Editing a minibinder against an Aha1-like domain protein

The target was the Activator of Hsp90 ATPase homologue 1/2-like C-terminal domain-containing protein.

Target sequence: MSEKSITVSRVIDAPAEEIFEVLTLPAKHPDLDASGTVVSGTDQRIQNVGDVFVMNMHAEMMGGDYKTENHVTGLDPNKLIAWKPCPEGTTVEDNGWEWMYELQPEGSDSTTVTLTYSWEHANPKVTKKISFPLFGEKVLEESLERLASTVAGS

Starting binder sequence: SERERLKEAALRKLREMHRNGIVITFFSVVNILYQYSKQFGDFSREEMREMMDEVWEEVERELQ

Predicted complex (target, then binder):
Amino acid sequence: MSEKSITVSRVIDAPAEEIFEVLTLPAKHPDLDASGTVVSGTDQRIQNVGDVFVMNMHAEMMGGDYKTENHVTGLDPNKLIAWKPCPEGTTVEDNGWEWMYELQPEGSDSTTVTLTYSWEHANPKVTKKISFPLFGEKVLEESLERLASTVAGS
Amino acid sequence: SERERLKEAALRKLREMHRNGIVITFFSVVNILYQYSKQFGDFSREEMREMMDEVWEEVERELQ
Repeated sequence: MSEKSITVSRVIDAPAEEIFEVLTLPAKHPDLDASGTVVSGTDQRIQNVGDVFVMNMHAEMMGGDYKTENHVTGLDPNKLIAWKPCPEGTTVEDNGWEWMYELQPEGSDSTTVTLTYSWEHANPKVTKKISFPLFGEKVLEESLERLASTVAGS
Repeated sequence: SERERLKEAALRKLREMHRNGIVITFFSVVNILYQYSKQFGDFSREEMREMMDEVWEEVERELQ
């Protein structure tokens, strides 16, 4: 049985509300990114499941600059945000991997943040051609460390 | 045809990337075809998917 997801957690010394404010603003996502591919995002706050936010990306394997259209699949204020990235020109049905952040308050000033990277429901045509995961546990752990730093500097 | 010219242009770029040491994946093909399609004609989503598969098959045969 192959793993179909990676999950990491970190306790961040901030209220869930402050962490959620960072996660729902795509313009802050480059500050969180440990993959080296995320360049910029919109200043428009994510508000609803079904919202689509565009990220500007860069990777040599993509031929340089590209965009993703990121479809919000989960949003529960101060508790959860999730989305499925789509390289421009493709659909959720073409792809299907997902990022999910979950927030569990540990008190008024501390939150356990869990980040899940899942390709469990990704289209078999893609998972046959792409060796998931594209990012390992260390990248996800670093993203949570960057999230902690970003929230602390707000 | 415009379809064949698009596929040929995409393959030339992918070969160039490969010669420069870039690892070519299916997402390389997806992005290059999408970006280059803007200069050709209007292709349906299904036509684009077919071209993505066709170009990827050629990449697998020739470059992998």

Nothing was measured in a lab: every structure was predicted, and each effect was judged from a computed score for the interface.

The first design carried Y34Q, in the binder's second helix, and scored below the parent sequence. Y34 had rested against target E88 and G89, whereas glutamine reached only E88. A new salt bridge from binder K38 to target E88 did not make up the difference, which suggested that the broad ring was useful for covering this target loop.

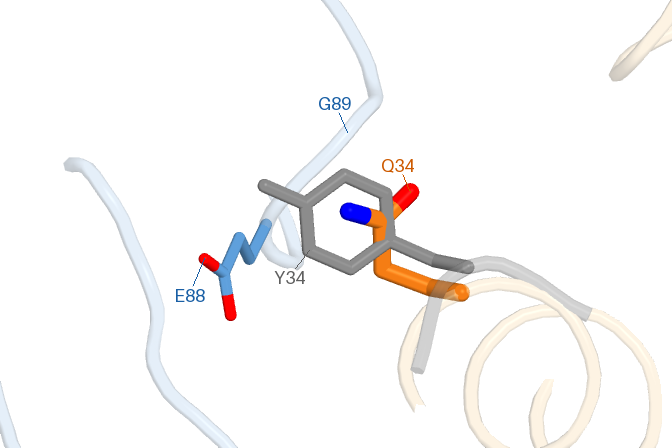
Y34Q beside target E88 and G89, with the old side chain in gray, the new one in orange and the target's residues in blue. In every panel, a dashed line is a polar contact in that particular model; the discussion ignores those that don't recur across predictions.

The second design combined F27L in helix 2 with R45V and R49M in helix 3, and was a far poorer predicted binder. In the parent sequence, F27 sat among target M62, P87, W97, V126 and I130, R45 lay against target T91, and R49 formed a salt bridge with target D94. The edited binder could not be placed reliably. A smaller hydrophobic anchor and a lost charge pair were both plausible costs, but the edits could not be separated here.

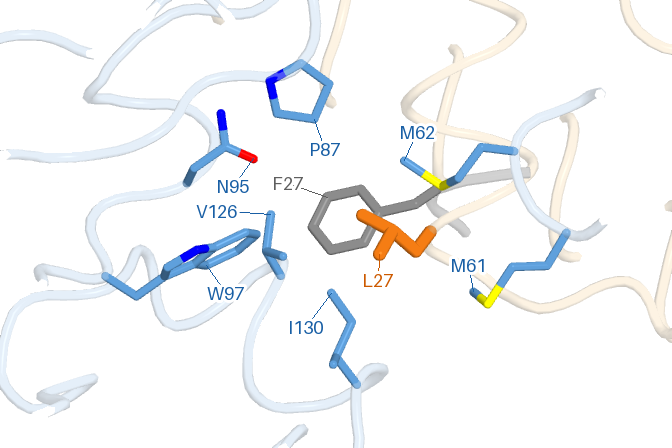
F27L with target M61, M62, P87, N95, W97, V126 and I130.

R49Q alone was predicted to be harmless, scoring about level with the parent sequence, which was retained. Glutamine replaced the salt bridge to target D94 with a hydrogen bond, while binder R45 took up a salt bridge to the same aspartate. The neighbouring arginine probably compensated for the missing charge.

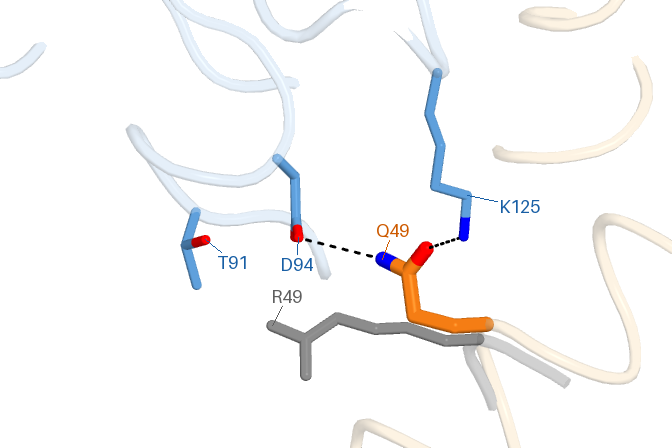
R49Q with target T91, D94 and K125.

S28T, in helix 2, was expected to reduce affinity. Serine had made a hydrogen bond to the backbone of target M61. Threonine kept that bond and added contact with target M61 and M62, so the contacts alone did not explain the decline. Perhaps its extra methyl group crowded a place where the chains ran close together.

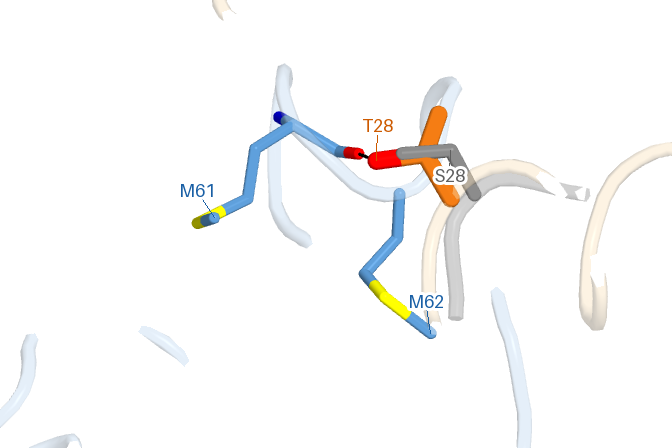
S28T beside target M61 and M62.

At the same position, S28V scored far below the parent sequence. No dependable model of the complex emerged, but valine has roughly threonine's shape without the hydroxyl, so its side chain could not have bonded to the backbone of target M61. Added bulk and a lost hydrogen bond together may have accounted for the larger penalty.

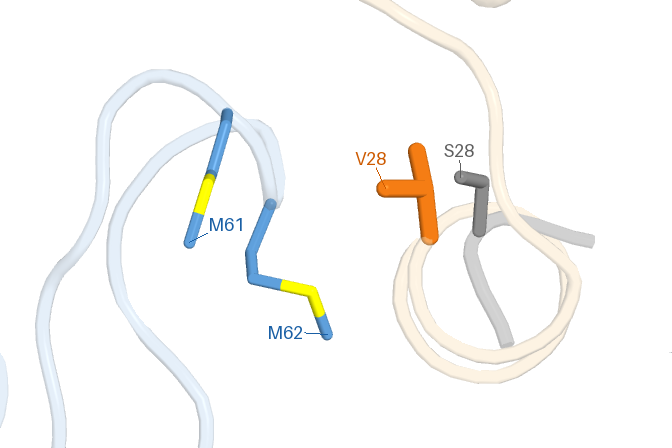
S28V beside target M61 and M62.

The next design, V30F in helix 2, was inferior by the score. Valine had only grazed target T90, and phenylalanine lay against both G89 and T90. Binder R45 left target T91 and paired with target D94, while binder K38 paired with target E88. These added contacts brought no benefit, possibly because the ring disturbed the fit along the target loop.

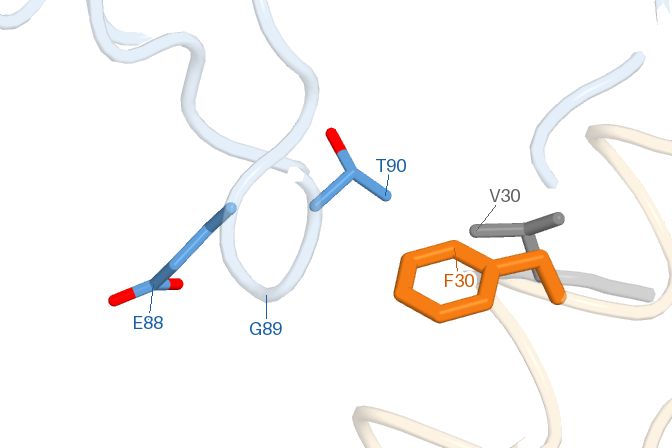
V30F with target E88, G89 and T90.

I22F in the loop before helix 2, N31T in helix 2 and R45A in helix 3 were together predicted to be very harmful. I22 had contacted target E60 and M61, and R45 had contacted target T91. N31 had hydrogen-bonded to the backbone of target M62 while nestling against M62 and Y66. The new arrangement was too uncertain to interpret, and no single edit could take the blame.

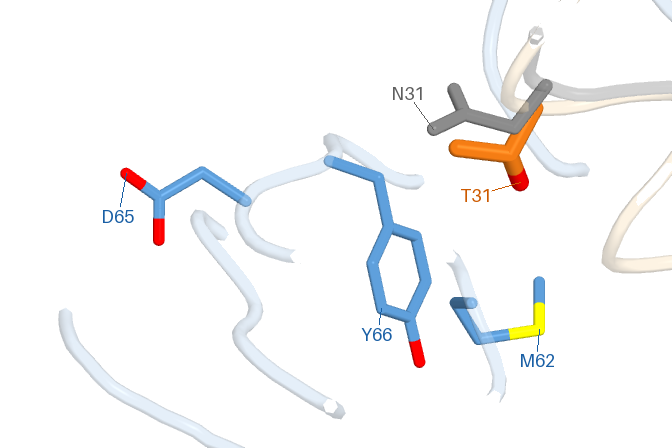
N31T with target M62, D65 and Y66.

N31L on its own was expected to reduce affinity greatly. Again the binder had no trustworthy placement. Leucine is close to asparagine in size but lacks its amide, so the likely cost was the hydrogen bond to the backbone of target M62. Even beside a methionine and a tyrosine, this site appeared to need a polar partner.

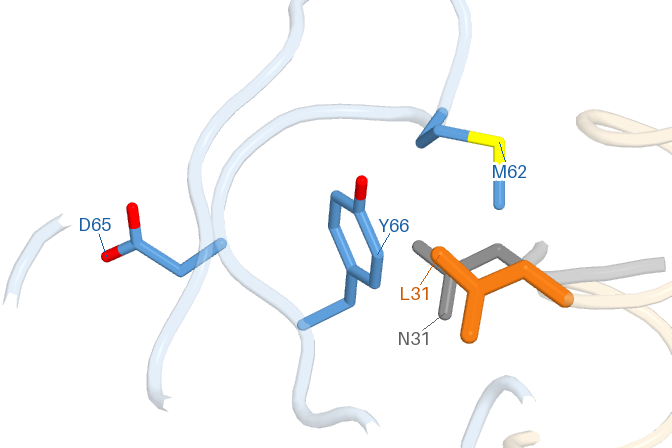
N31L with target M62, D65 and Y66.

R45L, in helix 3, gave a better predicted binder and became the parent sequence. Arginine had leaned on target T91, whereas leucine only brushed G89 and T91, and binder R49 gained a hydrogen bond to target T91. The benefit may therefore have been indirect, with removal of one long, charged side chain letting its neighbour settle against the target.

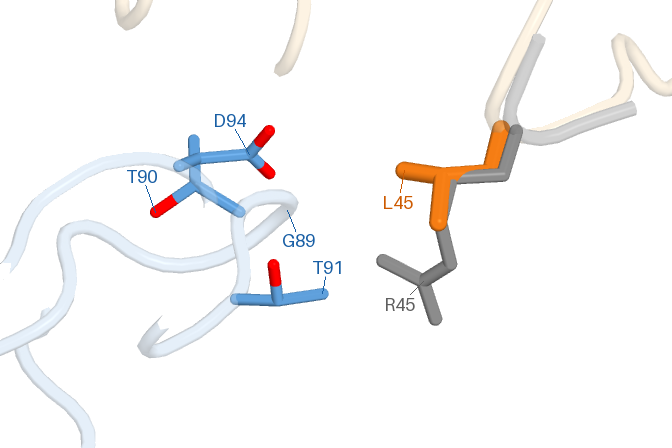
R45L with target G89, T90, T91 and D94.

T25I, in the loop before helix 2, was expected to enhance affinity and was carried forward with R45L. Threonine had made only glancing contact with target M61 and I130. Isoleucine packed against both, and binder Y34 gained a hydrogen bond to target E88. A larger, wholly nonpolar side chain probably suited the space between the two hydrophobic target residues.

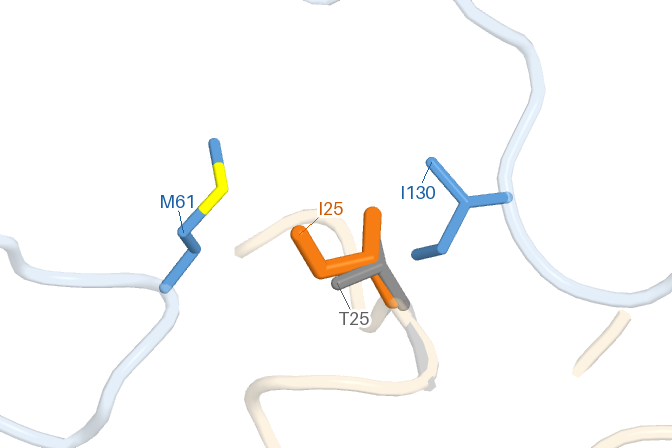
T25I with target M61 and I130.

The design with W56Q, in helix 3, fell far below this new parent sequence. Tryptophan had lain against target K129, but glutamine found no lasting contact with the target, and binder I25 lost touch with target I130. An indole ring offers a wide face to the hydrocarbon stem of a lysine, and here it may also have supported the nearby binder loop.

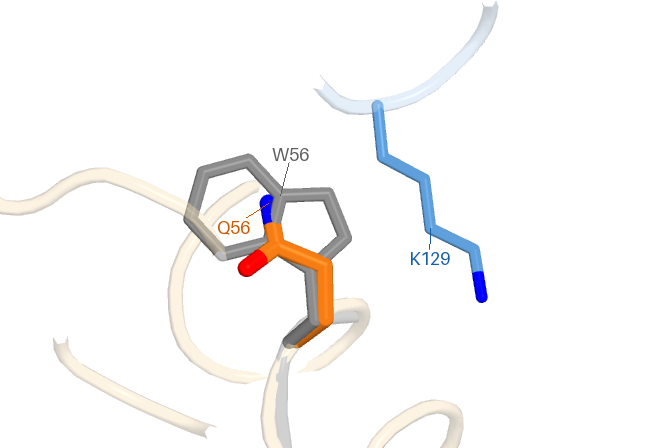
W56Q beside target K129.

Y34R was predicted to be strongly harmful. Tyrosine had hydrogen-bonded to target E88 and covered both E88 and G89. Arginine stayed against E88 and formed a salt bridge with it, and binder Q35 gained a hydrogen bond to the backbone of target D65, but the G89 contact disappeared. Glutamine had lost that same contact, suggesting that a flat ring over the glycine mattered more than complementing the glutamate's charge.

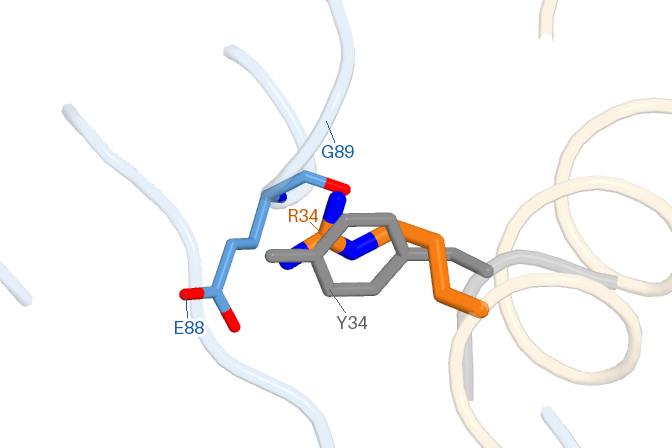
Y34R beside target E88 and G89.

The next design joined S28G in helix 2 with M52Y and E58Q in helix 3. It was superior by the score, and all three edits entered the parent sequence. M52 had scarcely reached target G89 and T90, whereas tyrosine lay against G89 and hydrogen-bonded to its backbone. G28 gave up serine's hydrogen bond and only skimmed target M61 and M62, and position 58 had no persistent target contact before or after. Elsewhere, binder V23 gained contact with target M61, and F27 with target N95 and V126, while I25 slipped off target I130 and Y34 lost its hydrogen bond to target E88. The new tyrosine and a closer approach allowed by glycine were both plausible contributors, but neither was tested alone.

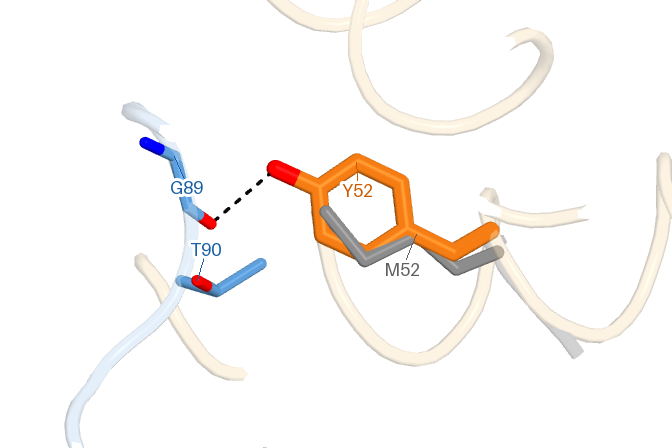
M52Y beside target G89 and T90.

G28I, Y34S and K38E, all in helix 2, produced a much poorer predicted binder. In the parent sequence, G28 lightly touched target M61 and M62, Y34 covered target E88 and G89, and K38 just reached E88. The edited complex could not be modelled with confidence. Branched bulk at 28 and loss of the ring at 34 echoed earlier declines, and E38 might have repelled target E88, though the share of each was unknown.

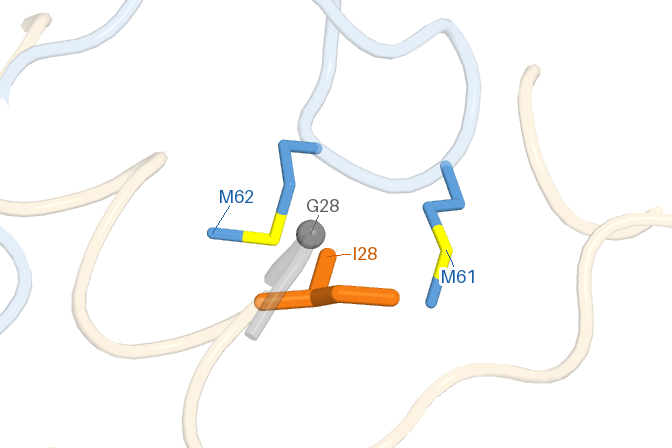
G28I beside target M61 and M62.

F27L, now made alone, left the score about unchanged and was not adopted. Leucine kept contact with target M62, W97 and I130 but not P87, N95 or V126, and binder V23 lost contact with target M61. Filling the hydrophobic heart of this pocket seemed sufficient. This hinted that the second design's large drop had involved R45V, R49M or the combination of edits, although the parent sequence had changed since then.

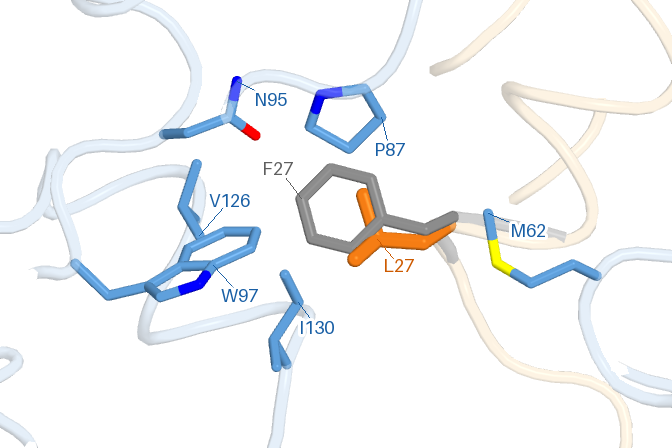
F27L with target M62, P87, N95, W97, V126 and I130.

F26W, in helix 2, was predicted to be neutral, and the parent sequence stayed as it was. Either ring rested on target K129. Tryptophan found no additional partner, and the contacts of binder V23 with target M61 and of F27 with target N95 dropped away. Phenylalanine apparently already supplied the surface that this lysine could use.

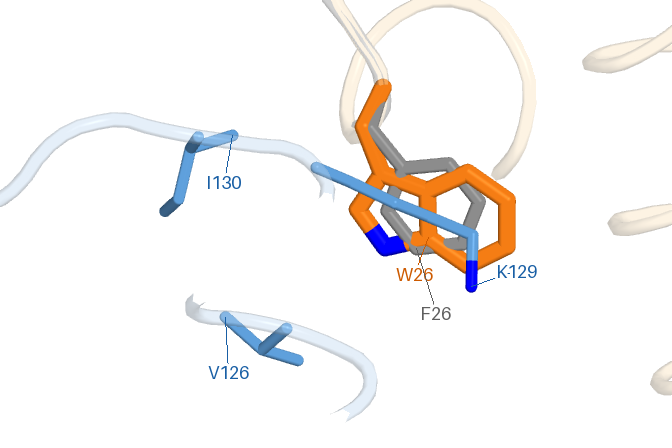
F26W with target V126, K129 and I130.

The best design overall was the thirteenth, carrying T25I, S28G, R45L, M52Y and E58Q. It scored far above the starting binder, and its interface was predicted with confidence.

Final binder sequence: SERERLKEAALRKLREMHRNGIVIIFFGVVNILYQYSKQFGDFSLEEMREMYDEVWEQVERELQ

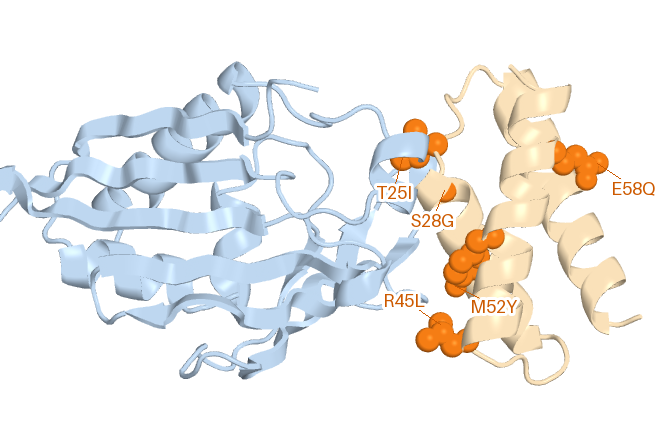
The whole final complex, with the target in pale blue, the binder in pale orange and the side chains that differ from the start as orange spheres.

Taken together, the predictions favored a binder that covered the target's hydrophobic patches and offered hydrogen bonds to its backbone. Around target M61, this meant nonpolar side chains at binder positions 17, 22, 23 and 25, of which only 25 was tested alone. The pocket formed by target M62, W97 and I130 accepted phenylalanine or leucine at binder position 27. Target K129 was met by binder W56, by phenylalanine or tryptophan at 26, and by D53, which also paired with target K125. Binder N31 bonded to the backbone of target M62 and D65. Along the target stretch from E88 to D94, the favored binder residues were tyrosine at 34, leucine over arginine at 45, and arginine or glutamine at 49, with Y52 and G28 supported as part of a joint edit.

The predictions argued against branched side chains at binder position 28, a bulky ring at 30, a nonpolar replacement for N31, and flexible polar side chains in place of Y34 or W56. An extra salt bridge to target E88 did not offset the loss of the tyrosine ring that covered that loop.